# Fitting a nanobody to a Flavobacterium RelE/ParE toxin

The target is a RelE/ParE family toxin from a Flavobacterium type II toxin-antitoxin system, and the binder is a nanobody (VHH). All structures and effects described here are computed, not measured by experiment. Numbering runs sequentially along each chain and follows no antibody scheme.

Target sequence: MIRKVIISSKAQNSLVEIAGYIENKFSVNARIIFMKKFRDSVLIASENPKIFPLSLNDKKLHKCVVTKQTSFLYKFNPTKLEIISIFDTRQNPNKIKKDIK

Starting design: QVQLVESGGGLVQPGGSLRLSCAASRSILGFMDTGWYRQAPGKERESVASHTFEETTKYADSVKGRFTISRDNAKNTVYLQMNSLKPEDTAVYYCTTSLAIFGLESWGQGTQVTVSS

Folding the sequences together gives this model.
């Protein structure tokens, strides 16, 4: 039994922007890995939506951390899971190369 | 929603080639599955070719070796190269995109391909 997943055009745009950023900054393989992690997280939430904690900033929504940089907020009922927003929580991608001077 | 506009259809002789294009209103590559379906008169719509976000391609047995799906991320365009065309390839061809995990699909209006002498 799987809840129907609903994602707004705004959240879809955010996903496109984040995946595009990952591909351009790192690689196609990095984008594939990210999209698999995102898919798996959404599937888990759609089947067991209480497994992820309530958001500290909005107690009406649950927060799923997909990667160090990307999280999504959602709400649900017995038949639907609604992805409200998808966002990148990290501001500085250059830490990967921190040892090169 | 992604808007899709197909082009490149037309009348072609058996053995000929056509290249279909599908322009997307925004980036569809990198995170979406893309594909081509066709529907001949009196038949159900069938999948012709698909390209997943994981960079895997699949083809219907009837077109394998003759058709090639590709995409160009910079141009937000999906292509279907159709070689060695046969009369049975006559159909309306539709471009599709989806976010695989959400079942969200967008379809173009279709472009007619007619293979006849």
């Amino acid at each position: 039994m799987i809840r129907k997943v609903i994602i707004s055009s705004k959240a879809q745009n955010s996903l496109v922007e984040i995946a595009g950023y990952i591909e351009n900054k790192f690689s196609v393989n990095a984008r594939i890995i990210f999209m698999k992690k995102f898919r798996d997280s959404v599937l888990i939430a759609s089947e067991n939506p209480k497994i992820f904690p309530l958001s500290l900033n909005d107690k009406k929504l649950h927060k799923c951390v997909v990667t160090k940089q990307t999280s999504f907020l959602y709400k649900f009922n017995p038949t639907k899971l609604e992805i409200i927003s998808i966002f990148d929580t990290r501001q500085n991608p250059n830490k990967i190369k921190k040892d090169i001077k | 929603q992604v808007q899709l506009v197909e082009s490149g259809g037309g009348l072609v002789q058996p053995g000929g080639s056509l290249r279909l294009s599908c322009a997307a209103s925004r980036s569809i590559l990198g995170f979406m599955d893309t594909g081509w379906y066709r529907q001949a008169p009196g038949k159900e719509r069938e999948s012709v070719a698909s390209h997943t976000f994981e960079e895997t391609t699949k083809y219907a047995d009837s077109v394998k070796g003759r058709f090639t799906i590709s995409r160009d991320n910079a141009k937000n365009t999906v292509y279907l190269q159709m070689n060695s065309l046969k009369p049975e390839d006559t159909a309306v061809y539709y471009c599709t995109t989806s976010l695989a995990i959400f079942g969200l699909e967008s379809w173009g209006q279709g472009t007619q391909v007619t293979v006849s002498s």

The starting nanobody sets all three CDR loops against a mostly helical surface. In CDR1, Arg26 hydrogen-bonds to target Asn13, Gly30 makes a backbone hydrogen bond to target Arg31, and Phe31 lies against target Val16 and Met35.

CDR2 meets a basic patch. Its Phe53 rests on target Met35 and Lys36 and makes a backbone hydrogen bond to target Arg31, while its Glu54 and Glu55 form salt bridges with target Lys36 and Arg31, respectively. Framework Arg71 places a like charge near that same arginine.

In CDR3, Ile101 leans on target Arg39, Phe102 sits among target Val5, Phe38, Val42 and Ile83, and Leu104 meets target Ile7. Each candidate is built from and compared with the reference, the best design so far, beginning with this one.

## 1. F31G

Replacing CDR1 Phe31 with glycine is predicted to be harmless, and the reference stays. The ring's packing against target Val16 and Met35 disappears, leaving only glancing contact with target Arg31 and Met35. Apparently the ring brings little net benefit here.

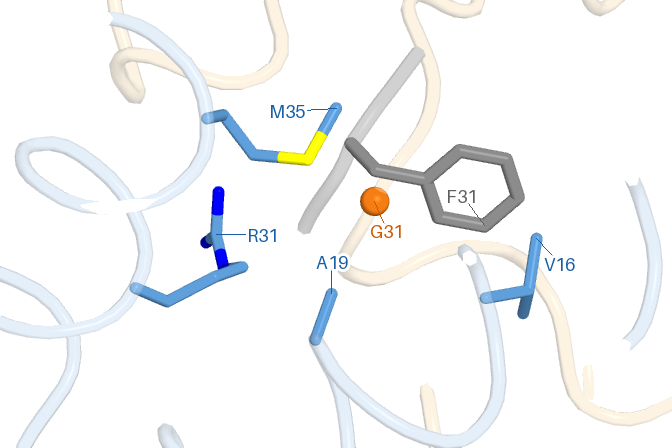
F31G near target Val16, Ala19, Arg31 and Met35, with the old side chain gray, the new residue orange and target residues blue. The close-ups each come from a single predicted structure, whose polar contacts are dashed; the discussion ignores those that don't recur across predictions.

## 2. E54F

With E54F in CDR2, predicted affinity decreases. The reference glutamate lies along target Lys36 and pairs with its charge, whereas the candidate cannot be placed reliably on the toxin. An acidic side chain probably suits this basic neighborhood better than a bulky, neutral ring.

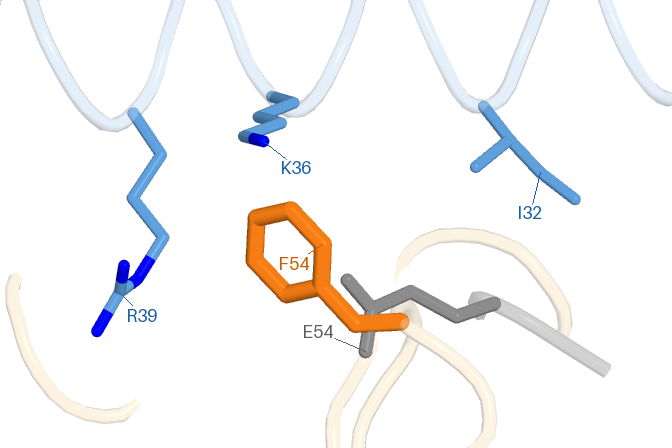
E54F beside target Ile32, Lys36 and Arg39.

## 3. R26V, G30W and F53S

This candidate combines R26V and G30W in CDR1 with F53S in CDR2 and is predicted to bind worse. The original residues supply hydrogen bonds to target Asn13 and Arg31, plus packing on target Met35 and Lys36. Serine could hardly reproduce that packing, but the new pose is uncertain and no single replacement can be blamed.

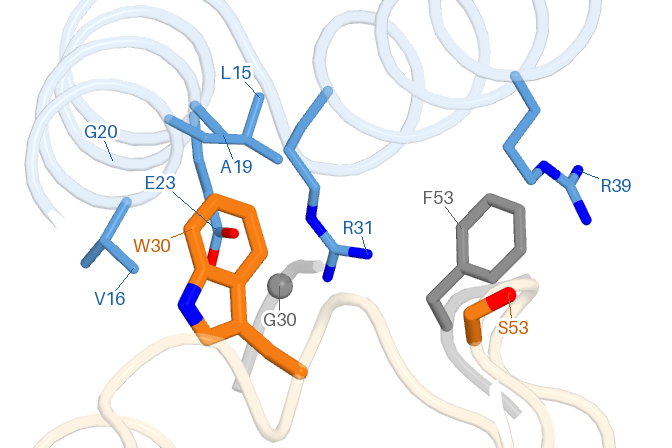
G30W and F53S among target residues including Val16, Glu23, Arg31 and Arg39.

## 4. E54M and I101Q

Pairing E54M in CDR2 with I101Q in CDR3 is predicted to be harmful. Methionine cannot form the salt bridge to target Lys36, and glutamine puts a polar amide where isoleucine leans on target Arg39. Either could matter, and there is no dependable pose to tell us which.

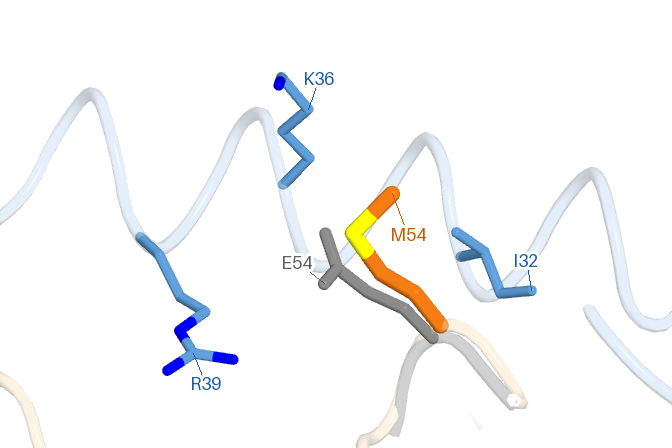
E54M with target Ile32, Lys36 and Arg39.

## 5. R26S

Predicted affinity is essentially unchanged by R26S in CDR1, which is not carried forward. Serine gives up the hydrogen bond to target Asn13 and finds no stable partner, and binder Phe53 also loses its backbone bond to target Arg31. Neither bond seems indispensable in this setting.

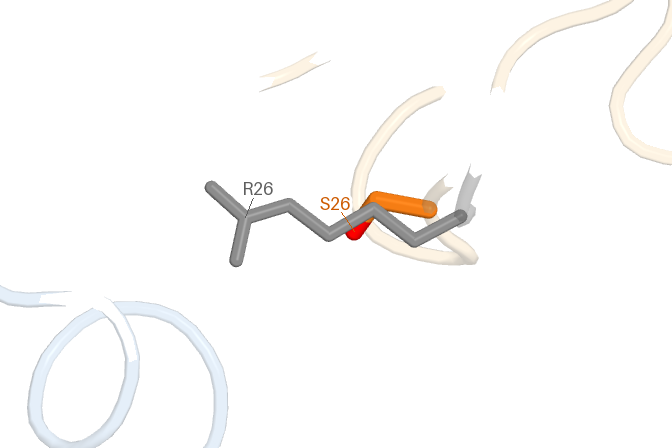
R26S, with the old binder laid onto the new pose and no target residue close enough to draw.

## 6. G30E

Putting glutamate in place of CDR1 Gly30 decreases predicted affinity. The glycine makes a backbone hydrogen bond to target Arg31, so an acid might look attractive, yet no convincing pose emerges. Perhaps the charge is poorly accommodated with target Glu23 nearby.

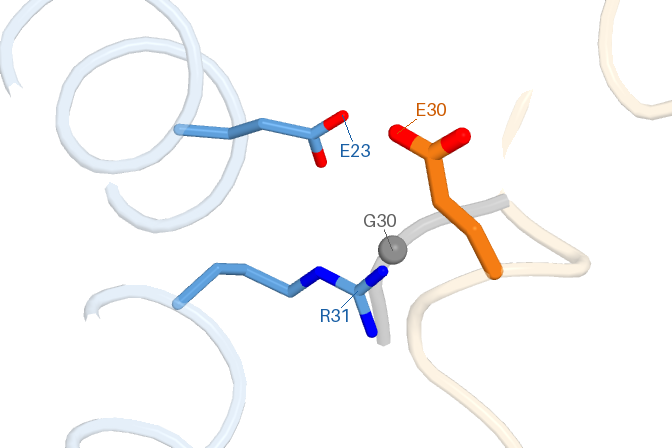
G30E near target Glu23 and Arg31.

## 7. S27V and F102M

With S27V in CDR1 and F102M in CDR3, the nanobody is predicted to bind worse. Its Ser27 only brushes target Val16, while its Phe102 fits among the hydrophobic target residues Val5, Phe38, Val42 and Ile83. Trading that rigid ring for a flexible chain is the likelier cause, although the replacements are not separated and the new arrangement is unresolved.

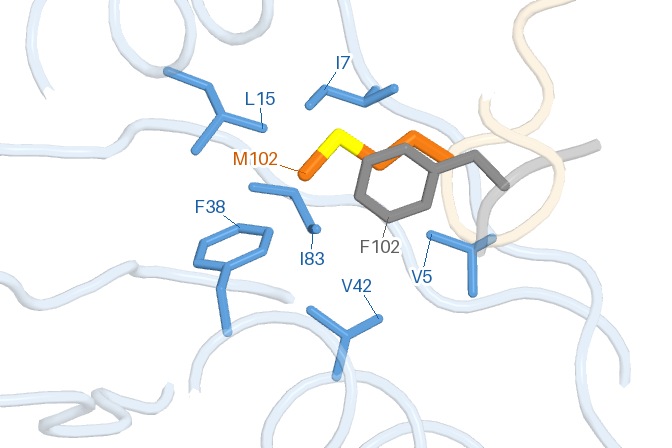
F102M laid onto the earlier design's pose, amid target Val5, Ile7, Leu15, Phe38, Val42 and Ile83.

## 8. R26M, E54G and I101N

One replacement in each loop, R26M, E54G and I101N, adds up to a change predicted to be harmful. Together they remove the side chains that hydrogen-bond to target Asn13, pair with target Lys36 and rest on target Arg39, and the pose becomes unreliable. Since serine is tolerated at binder position 26, suspicion falls more on the other two.

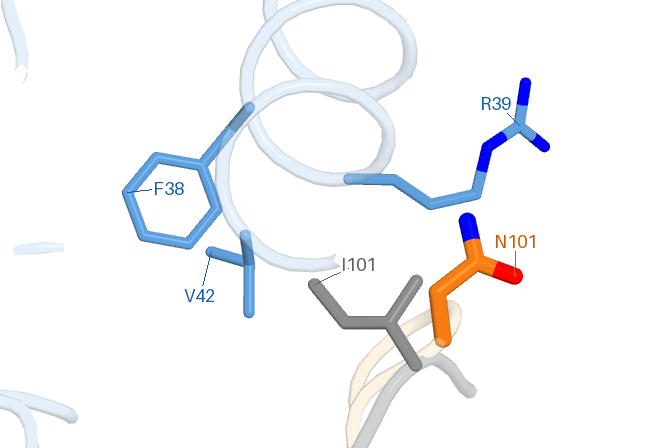
I101N laid onto the earlier design's pose, beside target Phe38, Arg39 and Val42.

## 9. F31W, F53Y and I101V

Predicted affinity decreases when F31W, F53Y and I101V are made across the three loops. Both phenylalanines contact target Met35, so enlarging them together might crowd that area, while valine offers target Arg39 less surface than isoleucine. Without a trustworthy pose, these remain guesses.

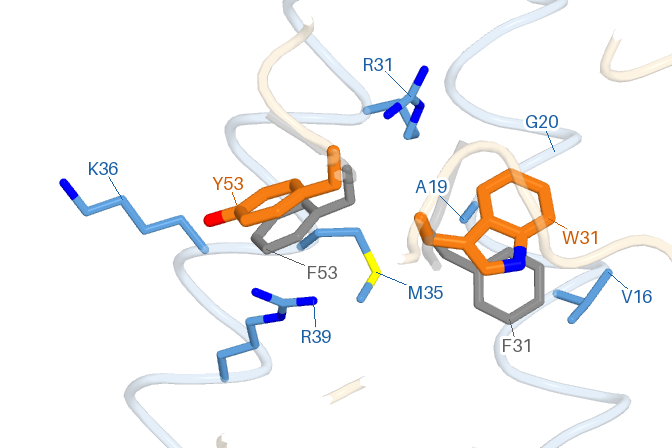
F31W and F53Y with target residues including Val16, Arg31, Met35 and Lys36.

## 10. F53R

On its own, F53R in CDR2 is predicted to be harmful. The reference ring covers target Met35 and Lys36, but the arginine candidate has no well-defined placement. A positive charge is probably unwelcome among target Arg31, Lys36 and Arg39, whose hydrocarbon stems would suit an aromatic face.

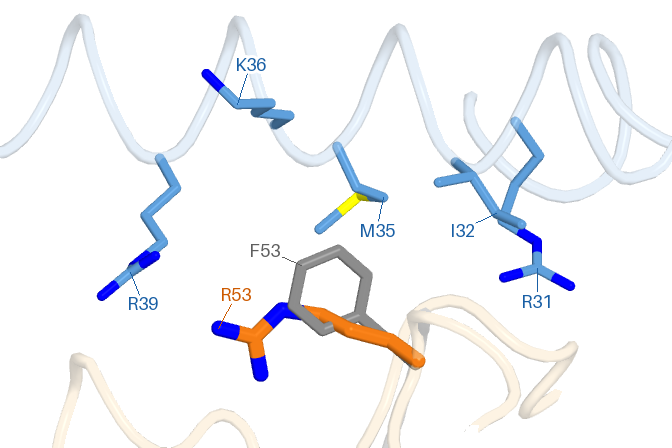
F53R among target Arg31, Ile32, Met35, Lys36 and Arg39.

## 11. F53W, E54D and L104I

The candidate carrying F53W and E54D in CDR2 and L104I in CDR3 is predicted to bind better and becomes the reference. Binder Trp53 retains the phenylalanine's contacts and extends to target Ile32 and Arg39.

Elsewhere the interface thins. The shorter Asp54 loses the salt bridge to target Lys36 and only grazes Ile32, binder Ile104 just reaches target Ile7 and Gln12, and binder Phe102 leaves target Val42. The broader ring may outweigh these losses, but its effect is not isolated. Evidently that salt bridge is not essential.

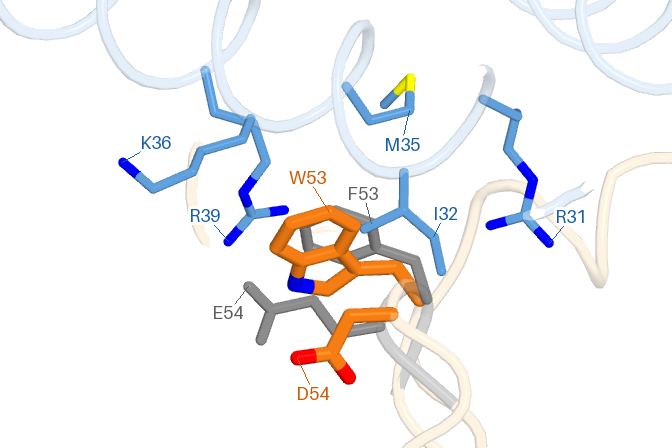
F53W and E54D beside target Arg31, Ile32, Met35, Lys36 and Arg39.

## 12. F31V, A100G and P101 from I101P

Predicted affinity increases with F31V in CDR1 plus A100G and I101P in CDR3, and all three are kept. Where binder Phe31 now contacts target Leu15 and Met35, valine reaches both and Val16 too. Proline surrenders the isoleucine's packing on target Arg39, Val42 and Leu43. It only skims Arg39, as does binder Gly100, which replaces an alanine with no steady contact.

Around them, binder Asp33 gains a salt bridge to target Arg39, and binder Leu99 meets target Ile7. Binder Phe102 trades target Ile7 and Ile83 for Arg39, while binder Glu55 leaves target Val28. Glycine and proline alter backbone preferences, so the gain may reflect a reseating of the loops.

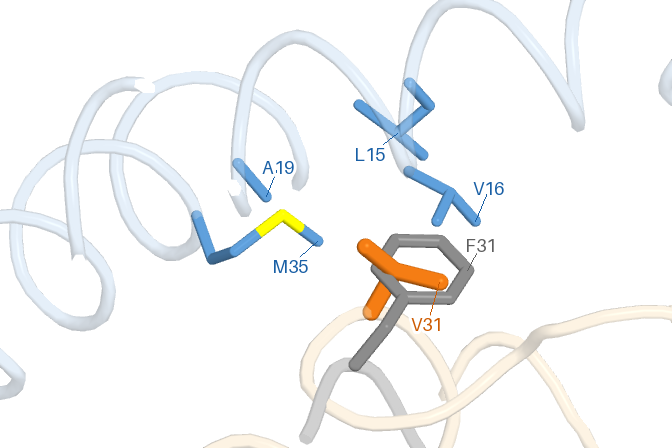
F31V with target Leu15, Val16, Ala19 and Met35.

## 13. G30W, V31W and I104V

Making G30W and V31W in CDR1 alongside I104V in CDR3 is predicted to be harmful. Both rings find partners: binder Trp30 covers target Val16, Ala19, Gly20 and Arg31, and binder Trp31 contacts target Ile7, Gln12, Leu15 and Met35, with a backbone hydrogen bond to Arg39.

However, the glycine's backbone bond to target Arg31 goes, valine loses the isoleucine's packing along target Val5, Ile6 and Ile7, and binder Arg26 loses a hydrogen bond it has acquired to target Gln12. The added bulk may buy local contact at the expense of overall fit.

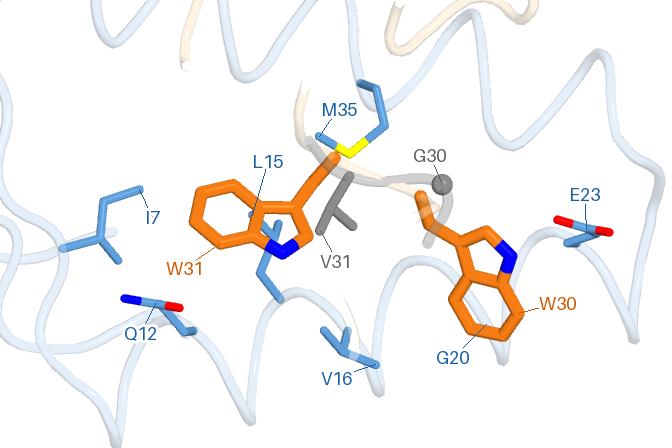
V31W and G30W among target residues including Ile7, Gln12, Leu15, Val16 and Met35.

## 14. F102L

F102L in CDR3 leaves predicted affinity about level, so the reference keeps phenylalanine. Leucine preserves the packing on target Val5, Val42 and Leu43, though not the Arg39 contact or a backbone-to-backbone hydrogen bond with Val5. A sizeable hydrophobic side chain seems sufficient in this pose, even without a ring.

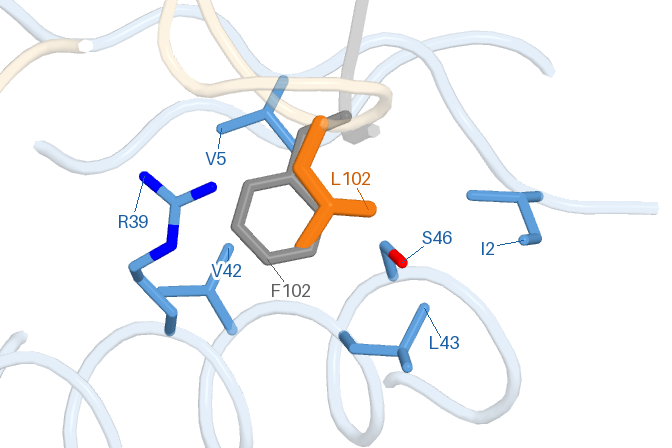
F102L near target residues including Val5, Arg39, Val42 and Leu43.

## 15. I104L

Restoring the original CDR3 leucine through I104L is predicted to be helpful, and this candidate becomes the reference. Isoleucine spans target Val5, Ile6 and Ile7, whereas leucine rests only on Ile7. Binder Arg26 also loses its bond to target Gln12, and binder Leu99 its packing on target Ile7. The contacts do not explain the gain, though leucine's different branching may fit more comfortably.

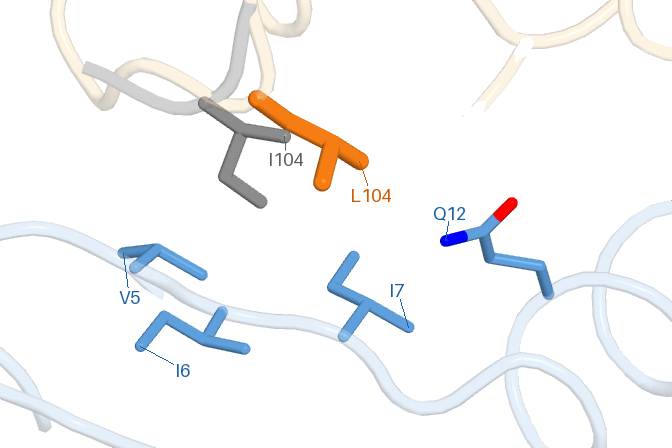
I104L beside target Val5, Ile6, Ile7 and Gln12.

## 16. G30I

With G30I in CDR1, the nanobody is predicted to bind better, and the replacement is retained. The glycine's backbone hydrogen bond gives way to side-chain packing on target Val16 and Arg31. Binder Arg26 regains its bond to target Gln12, which binder Ile28 now also contacts, although binder Leu104 slips off target Ile7. Given the earlier glutamate result, this site appears to prefer a moderately sized nonpolar group to an acid.

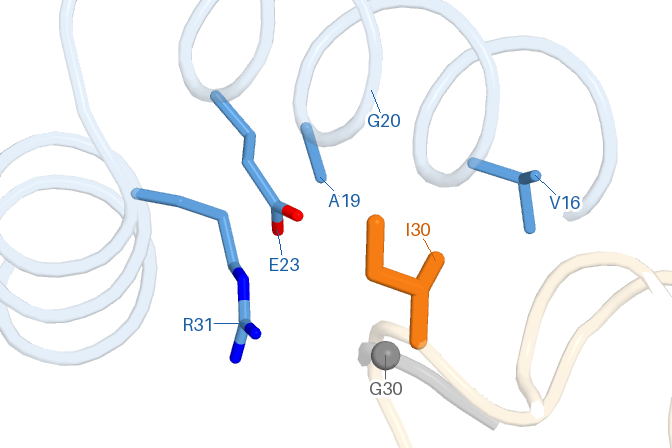
G30I with target Val16, Ala19, Gly20, Glu23 and Arg31.

## 17. W53F and L99G

Together, W53F in CDR2 and L99G in CDR3 increase predicted affinity, giving a new reference. Phenylalanine lets go of target Ile32 but holds Met35, Lys36, Arg39 and the backbone bond to Arg31. Binder Leu99 makes only faint contact with target Ile7, Met35 and Arg39, so glycine sacrifices little and still skims Arg39.

Binder Val31 gains a backbone hydrogen bond to target Arg39, and binder Pro101 settles onto target Arg39 and Val42, while binder Phe102 leaves target Val5 and Leu43. Removing the leucine may let the loops close around Arg39, but neither replacement is tested alone.

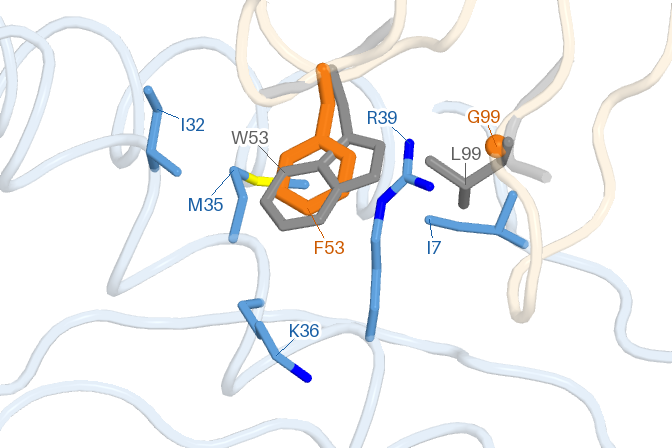
W53F and L99G near target Ile7, Ile32, Met35, Lys36 and Arg39.

## 18. G99A, P101I and L104I

Three CDR3 replacements, G99A, P101I and L104I, decrease predicted affinity sharply, and none is kept. Alanine loses the glycine's faint touch on target Arg39. Binder Ile101 keeps target Arg39 but loses Val42, and binder Ile104 keeps target Ile7 but loses Gln12.

Binder Val31 also loses its backbone bond to target Arg39, and binder Phe102 leaves target Met35, although binder Ile30 picks up target Glu23. Replacing both glycine and proline plausibly disturbs the loop's shape, and candidate 15 suggests that L104I adds to the cost.

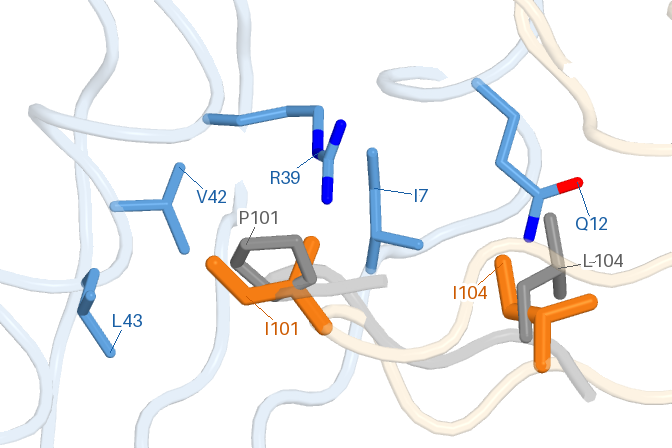
P101I and L104I with target Ile7, Gln12, Arg39, Val42 and Leu43.

## What this target wants from a binder

Candidate 17 is the best design overall, predicted to bind far better than the start through a confidently modelled interface. It carries G30I, F31V, E54D, L99G, A100G and I101P, with Phe53 and Leu104 restored.

Final design: QVQLVESGGGLVQPGGSLRLSCAASRSILIVMDTGWYRQAPGKERESVASHTFDETTKYADSVKGRFTISRDNAKNTVYLQMNSLKPEDTAVYYCTTSGGPFGLESWGQGTQVTVSS

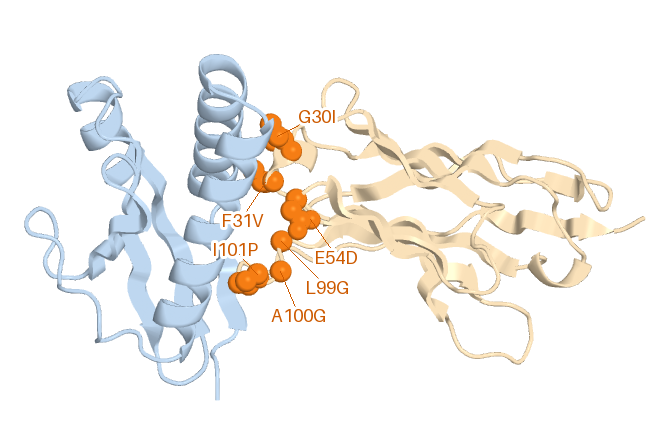
The whole final complex, with the target pale blue, the binder pale orange and side chains that differ from the start as orange spheres.

In CDR1, the predictions favor medium-sized hydrophobic side chains: Ile30 against target Arg31, and Val31 against target Leu15, Val16 and Met35. In CDR2 they favor an aromatic residue at position 53, lying across target Met35, Lys36 and Arg39. Acidic residues complement this basic surface, with binder Asp33 pairing with target Arg39, binder Glu55 with target Arg31, and binder Asp54 resting on target Ile32. Binder Arg26 hydrogen-bonds to target Gln12 and Asn13, though it is dispensable in the starting design.

In CDR3, the predictions favor Gly99, Gly100 and Pro101, each supported only in combination, and leucine over isoleucine at position 104, beside target Ile7 and Gln12. Position 102 suits a sizeable hydrophobic group, finally a phenylalanine against target Ile7, Leu15, Met35, Phe38 and Arg39.

The predictions argue against glutamate at binder position 30, arginine at 53 and phenylalanine at 54. Tryptophan at 30 or 31 and polar amides at 101 also look risky, although they appear only alongside other replacements.